Designing a minibinder for a DUF2241 domain-containing protein

Target, a DUF2241 domain-containing protein or one domain of it: MSSDTSPSECSLEELISTMQPTLQGPAMVFVTLPPGTQCPAYVQPIMTFREVEGQTLILTAAEAQEAGLPSTYVCRMITLNVHASLEAIGFLAAITARLAKAKLSVNPVSAYYHDHLFVPQDRAQEALNILREMAATAQQSLTSSSMA

Starting binder: GLNVPEEFLQELEREFSKYLSPKGRERVRELLRRIRELLAESRRSSGAEQERVEQEIYGAMLKLFRYVDENSKEARPLVGRKVQEFRGIIFYN

A model of the two together, with the target as the first chain:
Amino acid sequence: MSSDTSPSECSLEELISTMQPTLQGPAMVFVTLPPGTQCPAYVQPIMTFREVEGQTLILTAAEAQEAGLPSTYVCRMITLNVHASLEAIGFLAAITARLAKAKLSVNPVSAYYHDHLFVPQDRAQEALNILREMAATAQQSLTSSSMA
Amino acid sequence: GLNVPEEFLQELEREFSKYLSPKGRERVRELLRRIRELLAESRRSSGAEQERVEQEIYGAMLKLFRYVDENSKEARPLVGRKVQEFRGIIFYN
């Protein structure tokens, strides 16, 4: 492998090396509601995305159950805690490719402050371990290079 | 483990009571008592059992919020804000 790296490769490994993946919150689910439908006050989606067909919501499984909302994709949220800009190139691609290699489903959300991953509940700890391994490996690689 | 501060529960009781009848206040106290019992059980638990108890805490909290939502239209903005605060607790614990 060449010692010369493009700015995006250097930026990519650095982003991966600095991420601090954290499994956060309870079980979550995806729900869709018709356009213009409002949730009751005790249901506060963590994410809302408006589509022509309706609103996509991510909320706790407890909220969906209590409100009687049909739901799918029981999952957990992992927050990556990395200083990536919305202009970052290749970061989520590397993450999702690695999870795909492990045959893990993932639904990423690139929010203003952080990237979040929604992964199947029963494999959330495995996903977290993979991400931590990725960060540790990248960190070791960068530390070795800078000391040389 | 899930840590819901006692101060938060006391705040819920104090603030929601402003919008409820004496019967509604009694129901809120009952729901909070159950939540406190589950929190204590959670602190004595670990692994899969602790996760099961934490799911019960989430459910019990939602029942409390739903009760207030359904029994006072005027409290609904407050319910929404308290759900958001609870969200912060459960996502950053």
């Amino acid at each position: 492998m060449s010692s010369d790296t493009s700015p995006s490769e250097c930026s990519l490994e650095e982003l991966i090396s600095t991420m601090q993946p954290t499994l956060q919150g309870p079980a979550m689910v995806f729900v869709t509601l018709p356009p213009g439908t409002q949730c009751p006050a005790y249901v506060q989606p963590i994410m809302t995305f408006r589509e022509v067909e309706g609103q996509t919501l991510i909320l706790t499984a407890a909220e969906a159950q209590e409100a009687g909302l049909p739901s799918t994709y029981v999952c957990r949220m992992i927050t990556l805690n990395v200083h990536a800009s919305l202009e970052a190139i290749g970061f989520l691609a590397a993450i999702t490719a690695r999870l795909a290699k492990a045959k893990l489903s993932v639904n990423p959300v690139s929010a203003y402050y952080h990237d979040h991953l929604f992964v199947p509940q029963d494999r959330a700890q495995e996903a977290l371990n993979i991400l931590r391994e990725m960060a540790a490996t990248a960190q070791q690689s960068l530390t070795s290079s800078s000391m040389a | 483990g899930l840590n819901v501060p006692e101060e938060f529960l006391q705040e819920l009781e104090r603030e929601f009571s402003k919008y409820l009848s004496p019967k509604g206040r009694e129901r809120v106290r009952e729901l909070l008592r159950r939540i406190r019992e589950l929190l204590a059980e959670s602190r004595r638990s670990s692994g899969a059992e602790q996760e099961r108890v934490e799911q019960e805490i989430y459910g019990a909290m939602l029942k409390l919020f739903r009760y207030v939502d359904e029994n006072s239209k005027e409290a609904r903005p407050l319910v929404g804000r308290k759900v958001q605060e609870f969200r912060g607790i459960i996502f950053y614990n």

All structures and binding changes here are computed by a predictive model, not measured.

What does R66H/V79S do to the starting binder?

Prediction: Binding is much weaker. On the binder's third helix, H66 hydrogen-bonds to target E66 but loses arginine's salt bridge and backbone hydrogen bond to it. On the fourth helix, S79 gives up most of valine's packing against target A41 and Y42. Either could be costly, and the starting design remains the current lead.

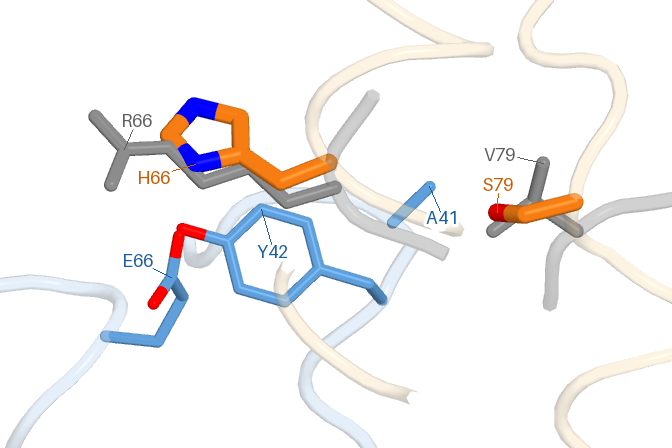
R66H/V79S beside target A41, Y42 and E66, with old side chains gray, new ones orange and target residues blue. The close-ups each come from a single predicted structure, whose polar contacts are dashed; the description keeps to bonds found in a majority of the models.

How does Y58L/L62K/R87T/Y92S fare?

Prediction: A large loss, with no reliable placement on the target. In the current lead, binder Y58 rests on target P26, binder L62 on target A62, E63 and E66, and binder R87 hydrogen-bonds to the backbone of target Q44. Disturbing these together may remove too much support, but no single substitution can be blamed.

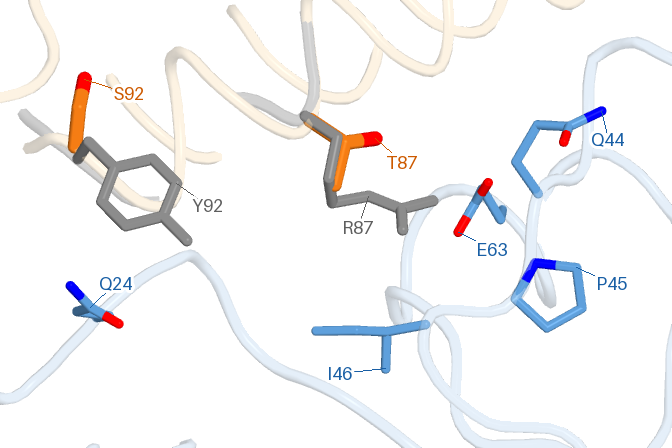
R87T/Y92S overlaid on the earlier pose, near target Q24, Q44, P45, I46 and E63.

What about R87Q alone?

Prediction: This substitution is expected to enhance affinity. Glutamine, on the fourth helix, keeps the hydrogen bond to the target Q44 backbone and trades arginine's packing there for a hydrogen bond to target E63. Linking both sites may explain the gain. This becomes the current lead.

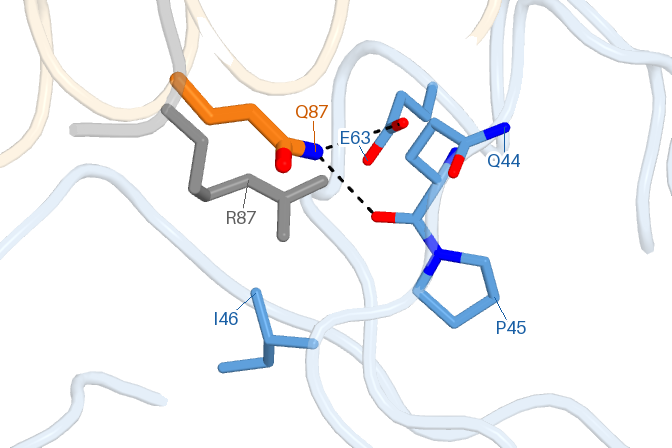
R87Q with target Q44, P45, I46 and E63.

What happens with F65K?

Prediction: The variant is far less likely to bind, by the model, and has no dependable pose. Binder F65 only grazes target Y42, so its contacts do not explain this. The ring may support the binder's own fold, a job that suits charged lysine poorly.

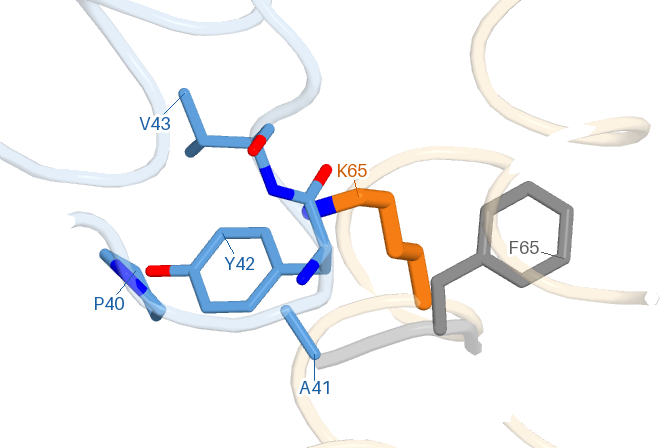
F65K overlaid on the earlier pose, near target P40, A41, Y42 and V43.

How does Y58Q/L62V/V79L/F91N compare with the current lead?

Prediction: It is expected to be a weaker binder. Binder F91, in the terminal loop, lies against target Q24, G25, P26, M28, I46 and M77, a largely nonpolar patch that small, polar asparagine hardly reaches. Binder Q58 also loses tyrosine's hydrogen bond to target T60, and binder L79 loses target Y42, although binder V62 picks it up. Lost packing is a plausible cause, but the effects cannot be separated.

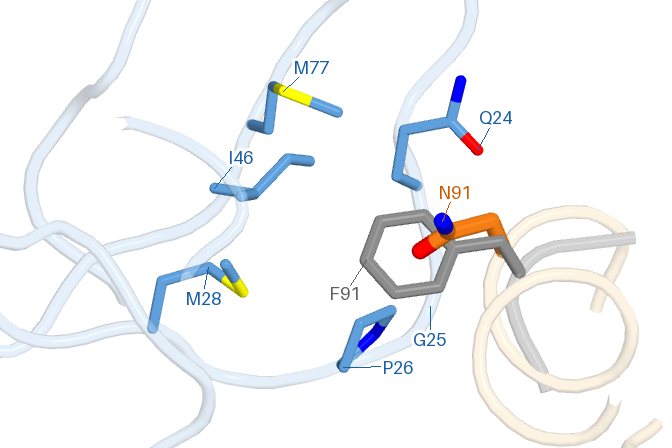
F91N with target Q24, G25, P26, M28, I46 and M77.

What is the effect of D69S?

Prediction: Affinity is essentially unchanged. Binder D69 leans on target Y42, whereas serine only brushes it, and binder Q87 loses its hydrogen bond to target E63. Neither contact seems essential, which also weakens the explanation offered for R87Q. The substitution is not kept.

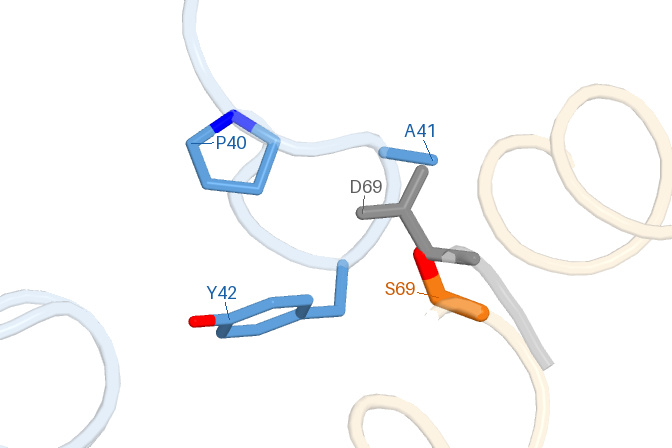
D69S with target P40, A41 and Y42.

What comes of S45L/R76A/Q84L/Q87R?

Prediction: Binding is stronger, and this becomes the current lead. Binder L84 packs against target Q44 without glutamine's hydrogen bond, while the restored R87 bonds to that residue's backbone and touches target I46. Binder A76 largely lets go of target A41, and binder position 45 stays off the interface.

Elsewhere, binder E51 gains a salt bridge with target R76, and binder Q55 gains hydrogen bonds to the backbone of target G25 and A27. These may underlie the improvement, though no single substitution can take credit.

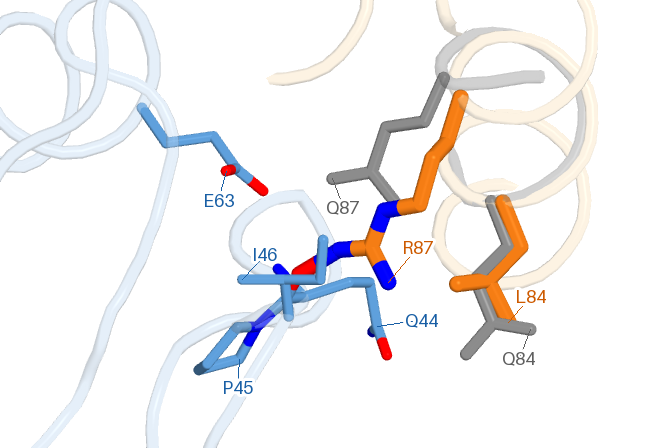
Q84L/Q87R with target Q44, P45, I46 and E63.

Where does F65Y/V79T lead?

Prediction: To a large loss, with no trustworthy binding pose. Each substitution puts a hydroxyl on a nonpolar binder side chain. Threonine has valine's shape but may suit packing on target A41 and Y42 less well, and tyrosine may disturb the same internal packing as F65K. Either could be responsible.

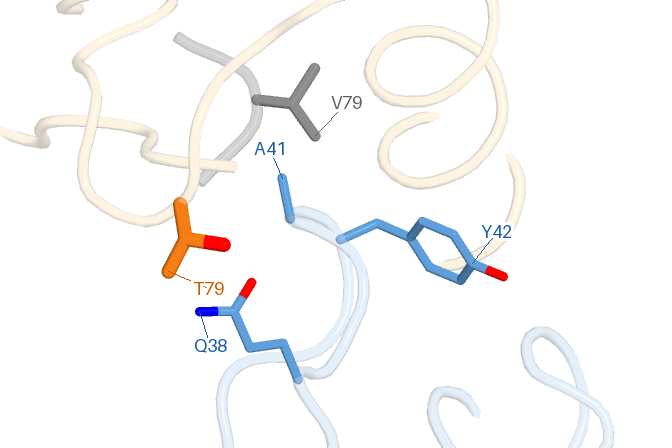
V79T overlaid on the earlier pose, near target Q38, A41 and Y42.

Does R66K/Y92F alter binding?

Prediction: It stays about level, so the current lead stands. Binder K66 reproduces arginine's packing on target Y42 and its salt bridge and backbone hydrogen bond with target E66, suggesting that either long, positive side chain serves. Binder position 92 bonds to target Q24 through its backbone, which needs no tyrosine hydroxyl.

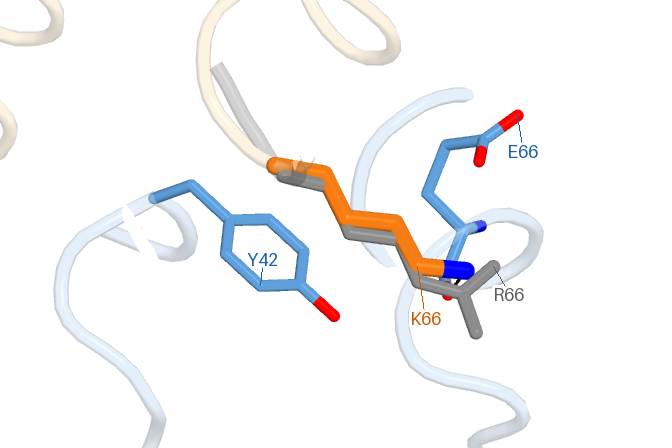
R66K with target Y42 and E66.

And L84M?

Prediction: There is no clear gain or loss. Methionine packs against target Q44 as leucine does, so this fourth-helix position appears to accept either nonpolar side chain. Leucine stays.

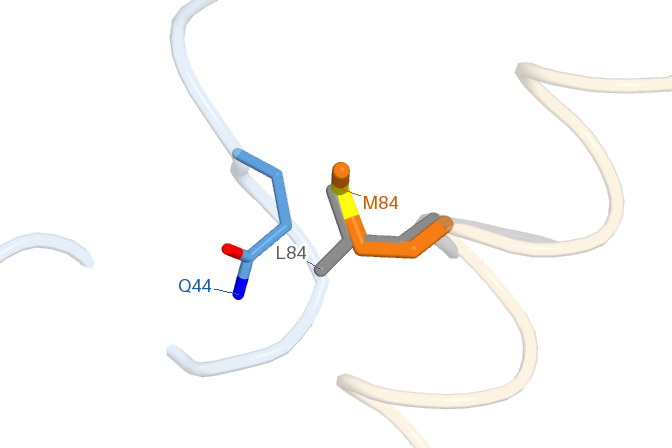
L84M with target Q44.

What follows from E51I/R66H?

Prediction: The pair is expected to reduce affinity. Binder I51 cannot form the salt bridge with target R76, and binder H66 hydrogen-bonds to target Y42 and E66 but makes no salt bridge. Binder Q55 also loses its hydrogen bonds to the target backbone. As in the first step, histidine, shorter and usually neutral, may be a poor stand-in for arginine, but again it is not tested alone.

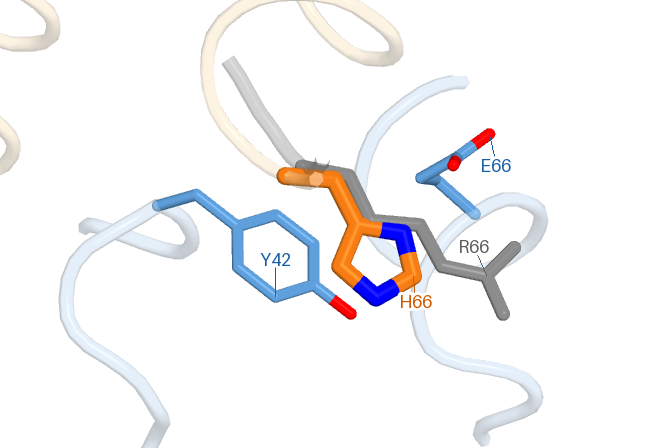
R66H with target Y42 and E66.

How does the binder respond to F91L?

Prediction: Binding is much the same. Leucine retains target Q24, P26 and M77 while losing M28 and I46, and binder R87 gains a salt bridge with target E63. An aromatic ring seems optional if a sizeable nonpolar group remains, though the new bridge may compensate. The current lead keeps F91.

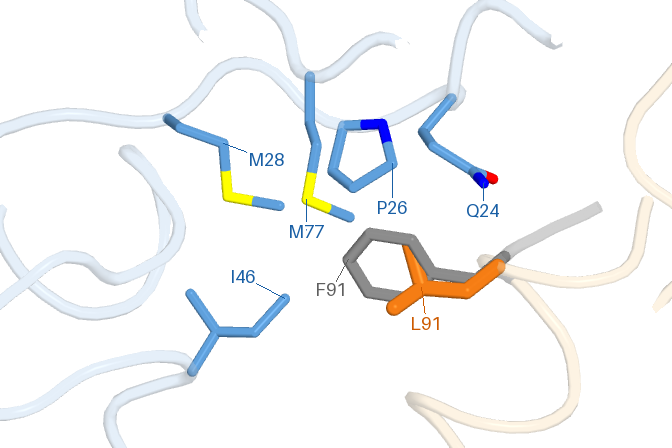
F91L with target Q24, P26, M28, I46 and M77.

What does G80L bring?

Prediction: No appreciable change in affinity. Binder G80 scarcely meets the target, while leucine reaches target Q44. Binder F91 adds target T60, but binder R87 loses target I46. There seems to be room for bulk here without a net benefit, and glycine stays.

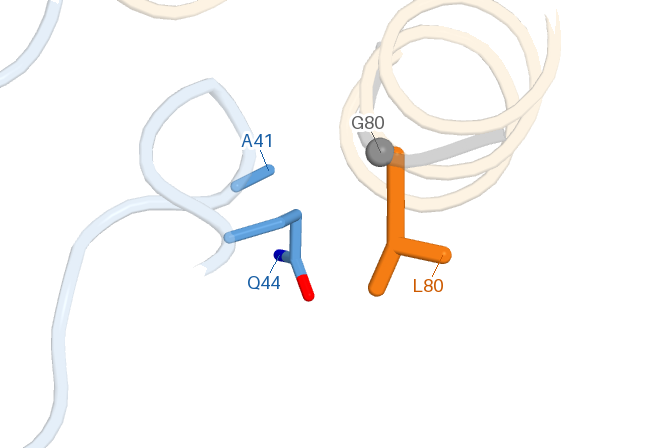
G80L with target A41 and Q44.

How does E51D/L62A turn out?

Prediction: It is expected to be a stronger binder and becomes the current lead. The shorter D51 keeps the salt bridge to target R76. Binder A62 still touches target A62 and E66 but gives up leucine's contacts with target Y42 and E63. Binder Q55 gains packing on target P26, while binder K63 loses its salt bridge to target E66. Smaller side chains may let the third helix settle better, though the contacts do not establish this or show which substitution helps.

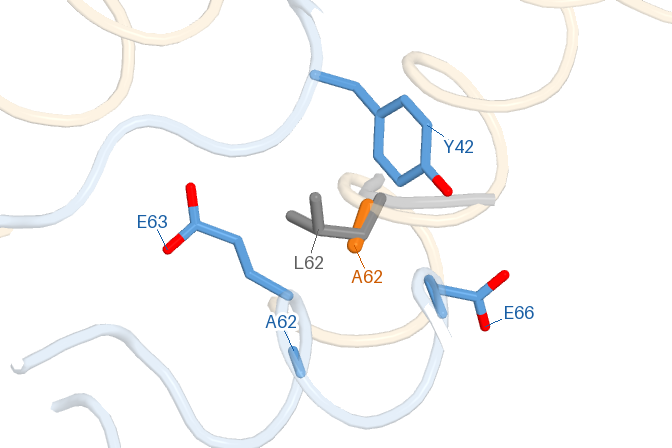
L62A with target Y42, A62, E63 and E66.

What does the model make of Q55R?

Prediction: A loss of affinity. Binder Q55 hydrogen-bonds to the backbone of target G25 and A27 and lies against P26, whereas arginine makes no lasting contact. The salt bridge from binder D51 to target R76 also disappears. Glutamine's amide probably fits this loop's exposed backbone better than a longer, positive group does. The current lead is retained.

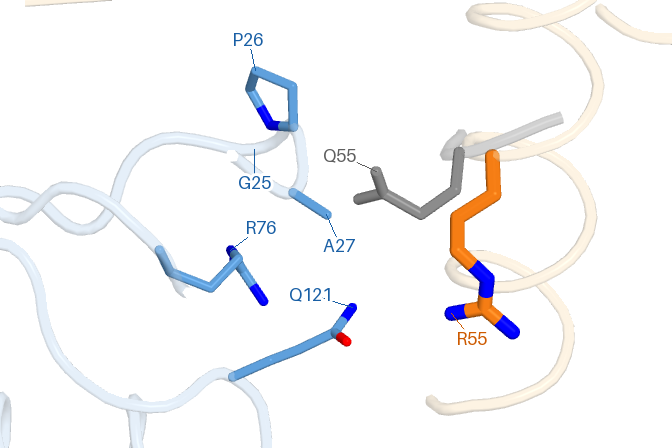
Q55R with target G25, P26, A27, R76 and Q121.

What results from R66E/F91Y?

Prediction: This variant is less likely to bind, by the model. Binder E66 still packs on target Y42 but puts a negative charge beside target E66, replacing a salt bridge with probable repulsion. Binder Y91 keeps most of phenylalanine's contacts but loses target M28. The charge reversal is the likelier cause, although it is not isolated.

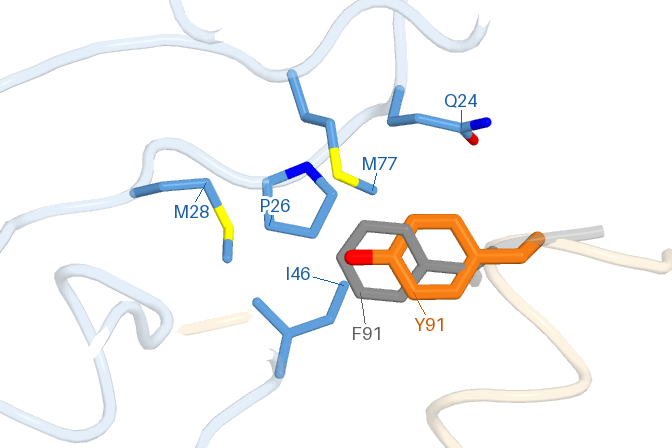
F91Y with target Q24, P26, M28, I46 and M77.

Which design is best overall?

It is the lead from the E51D/L62A step, which differs from the start by S45L/E51D/L62A/R76A/Q84L. Its predicted binding is much stronger than the starting design's, and its interface is modelled with confidence.

Final binder: GLNVPEEFLQELEREFSKYLSPKGRERVRELLRRIRELLAESRRLSGAEQDRVEQEIYGAMAKLFRYVDENSKEAAPLVGRKVLEFRGIIFYN

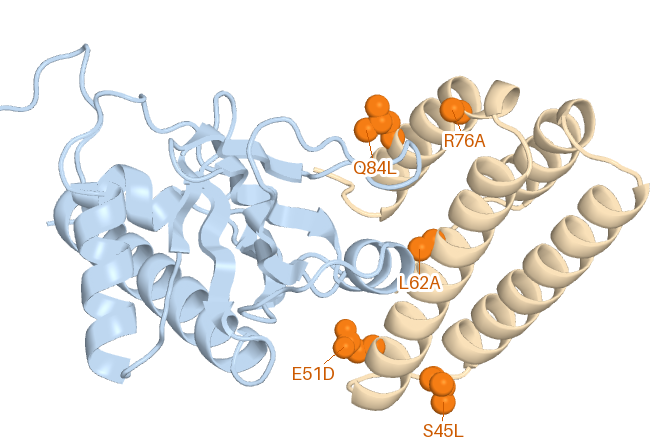
The final complex, with the target pale blue, the binder pale orange and side chains that differ from the start as orange spheres.

What does this target want from a binder?

Along the binder's third helix, the predictions favor an acidic residue at 51 for target R76, glutamine at 55 for the backbone of target G25 and A27, and tyrosine at 58 over target P26. Alanine suffices at 62, while 66 suits arginine or lysine, which can lie along target Y42 and pair with target E66.

On the fourth helix, they favor V79 and V83 against target Y42, leucine or methionine at 84 against target Q44, and arginine or glutamine at 87 to bond with that residue's backbone. Binder I90 covers target P26, and phenylalanine or leucine at 91 fills the nonpolar patch by target M77.

The clearest substitutions to avoid are Q55R and F65K, each predicted to weaken binding on its own. The predictions also lean against histidine or glutamate at binder position 66, asparagine at 91, losing the acid at 51 and replacing Y58 or V79, although that evidence comes only from combined substitutions.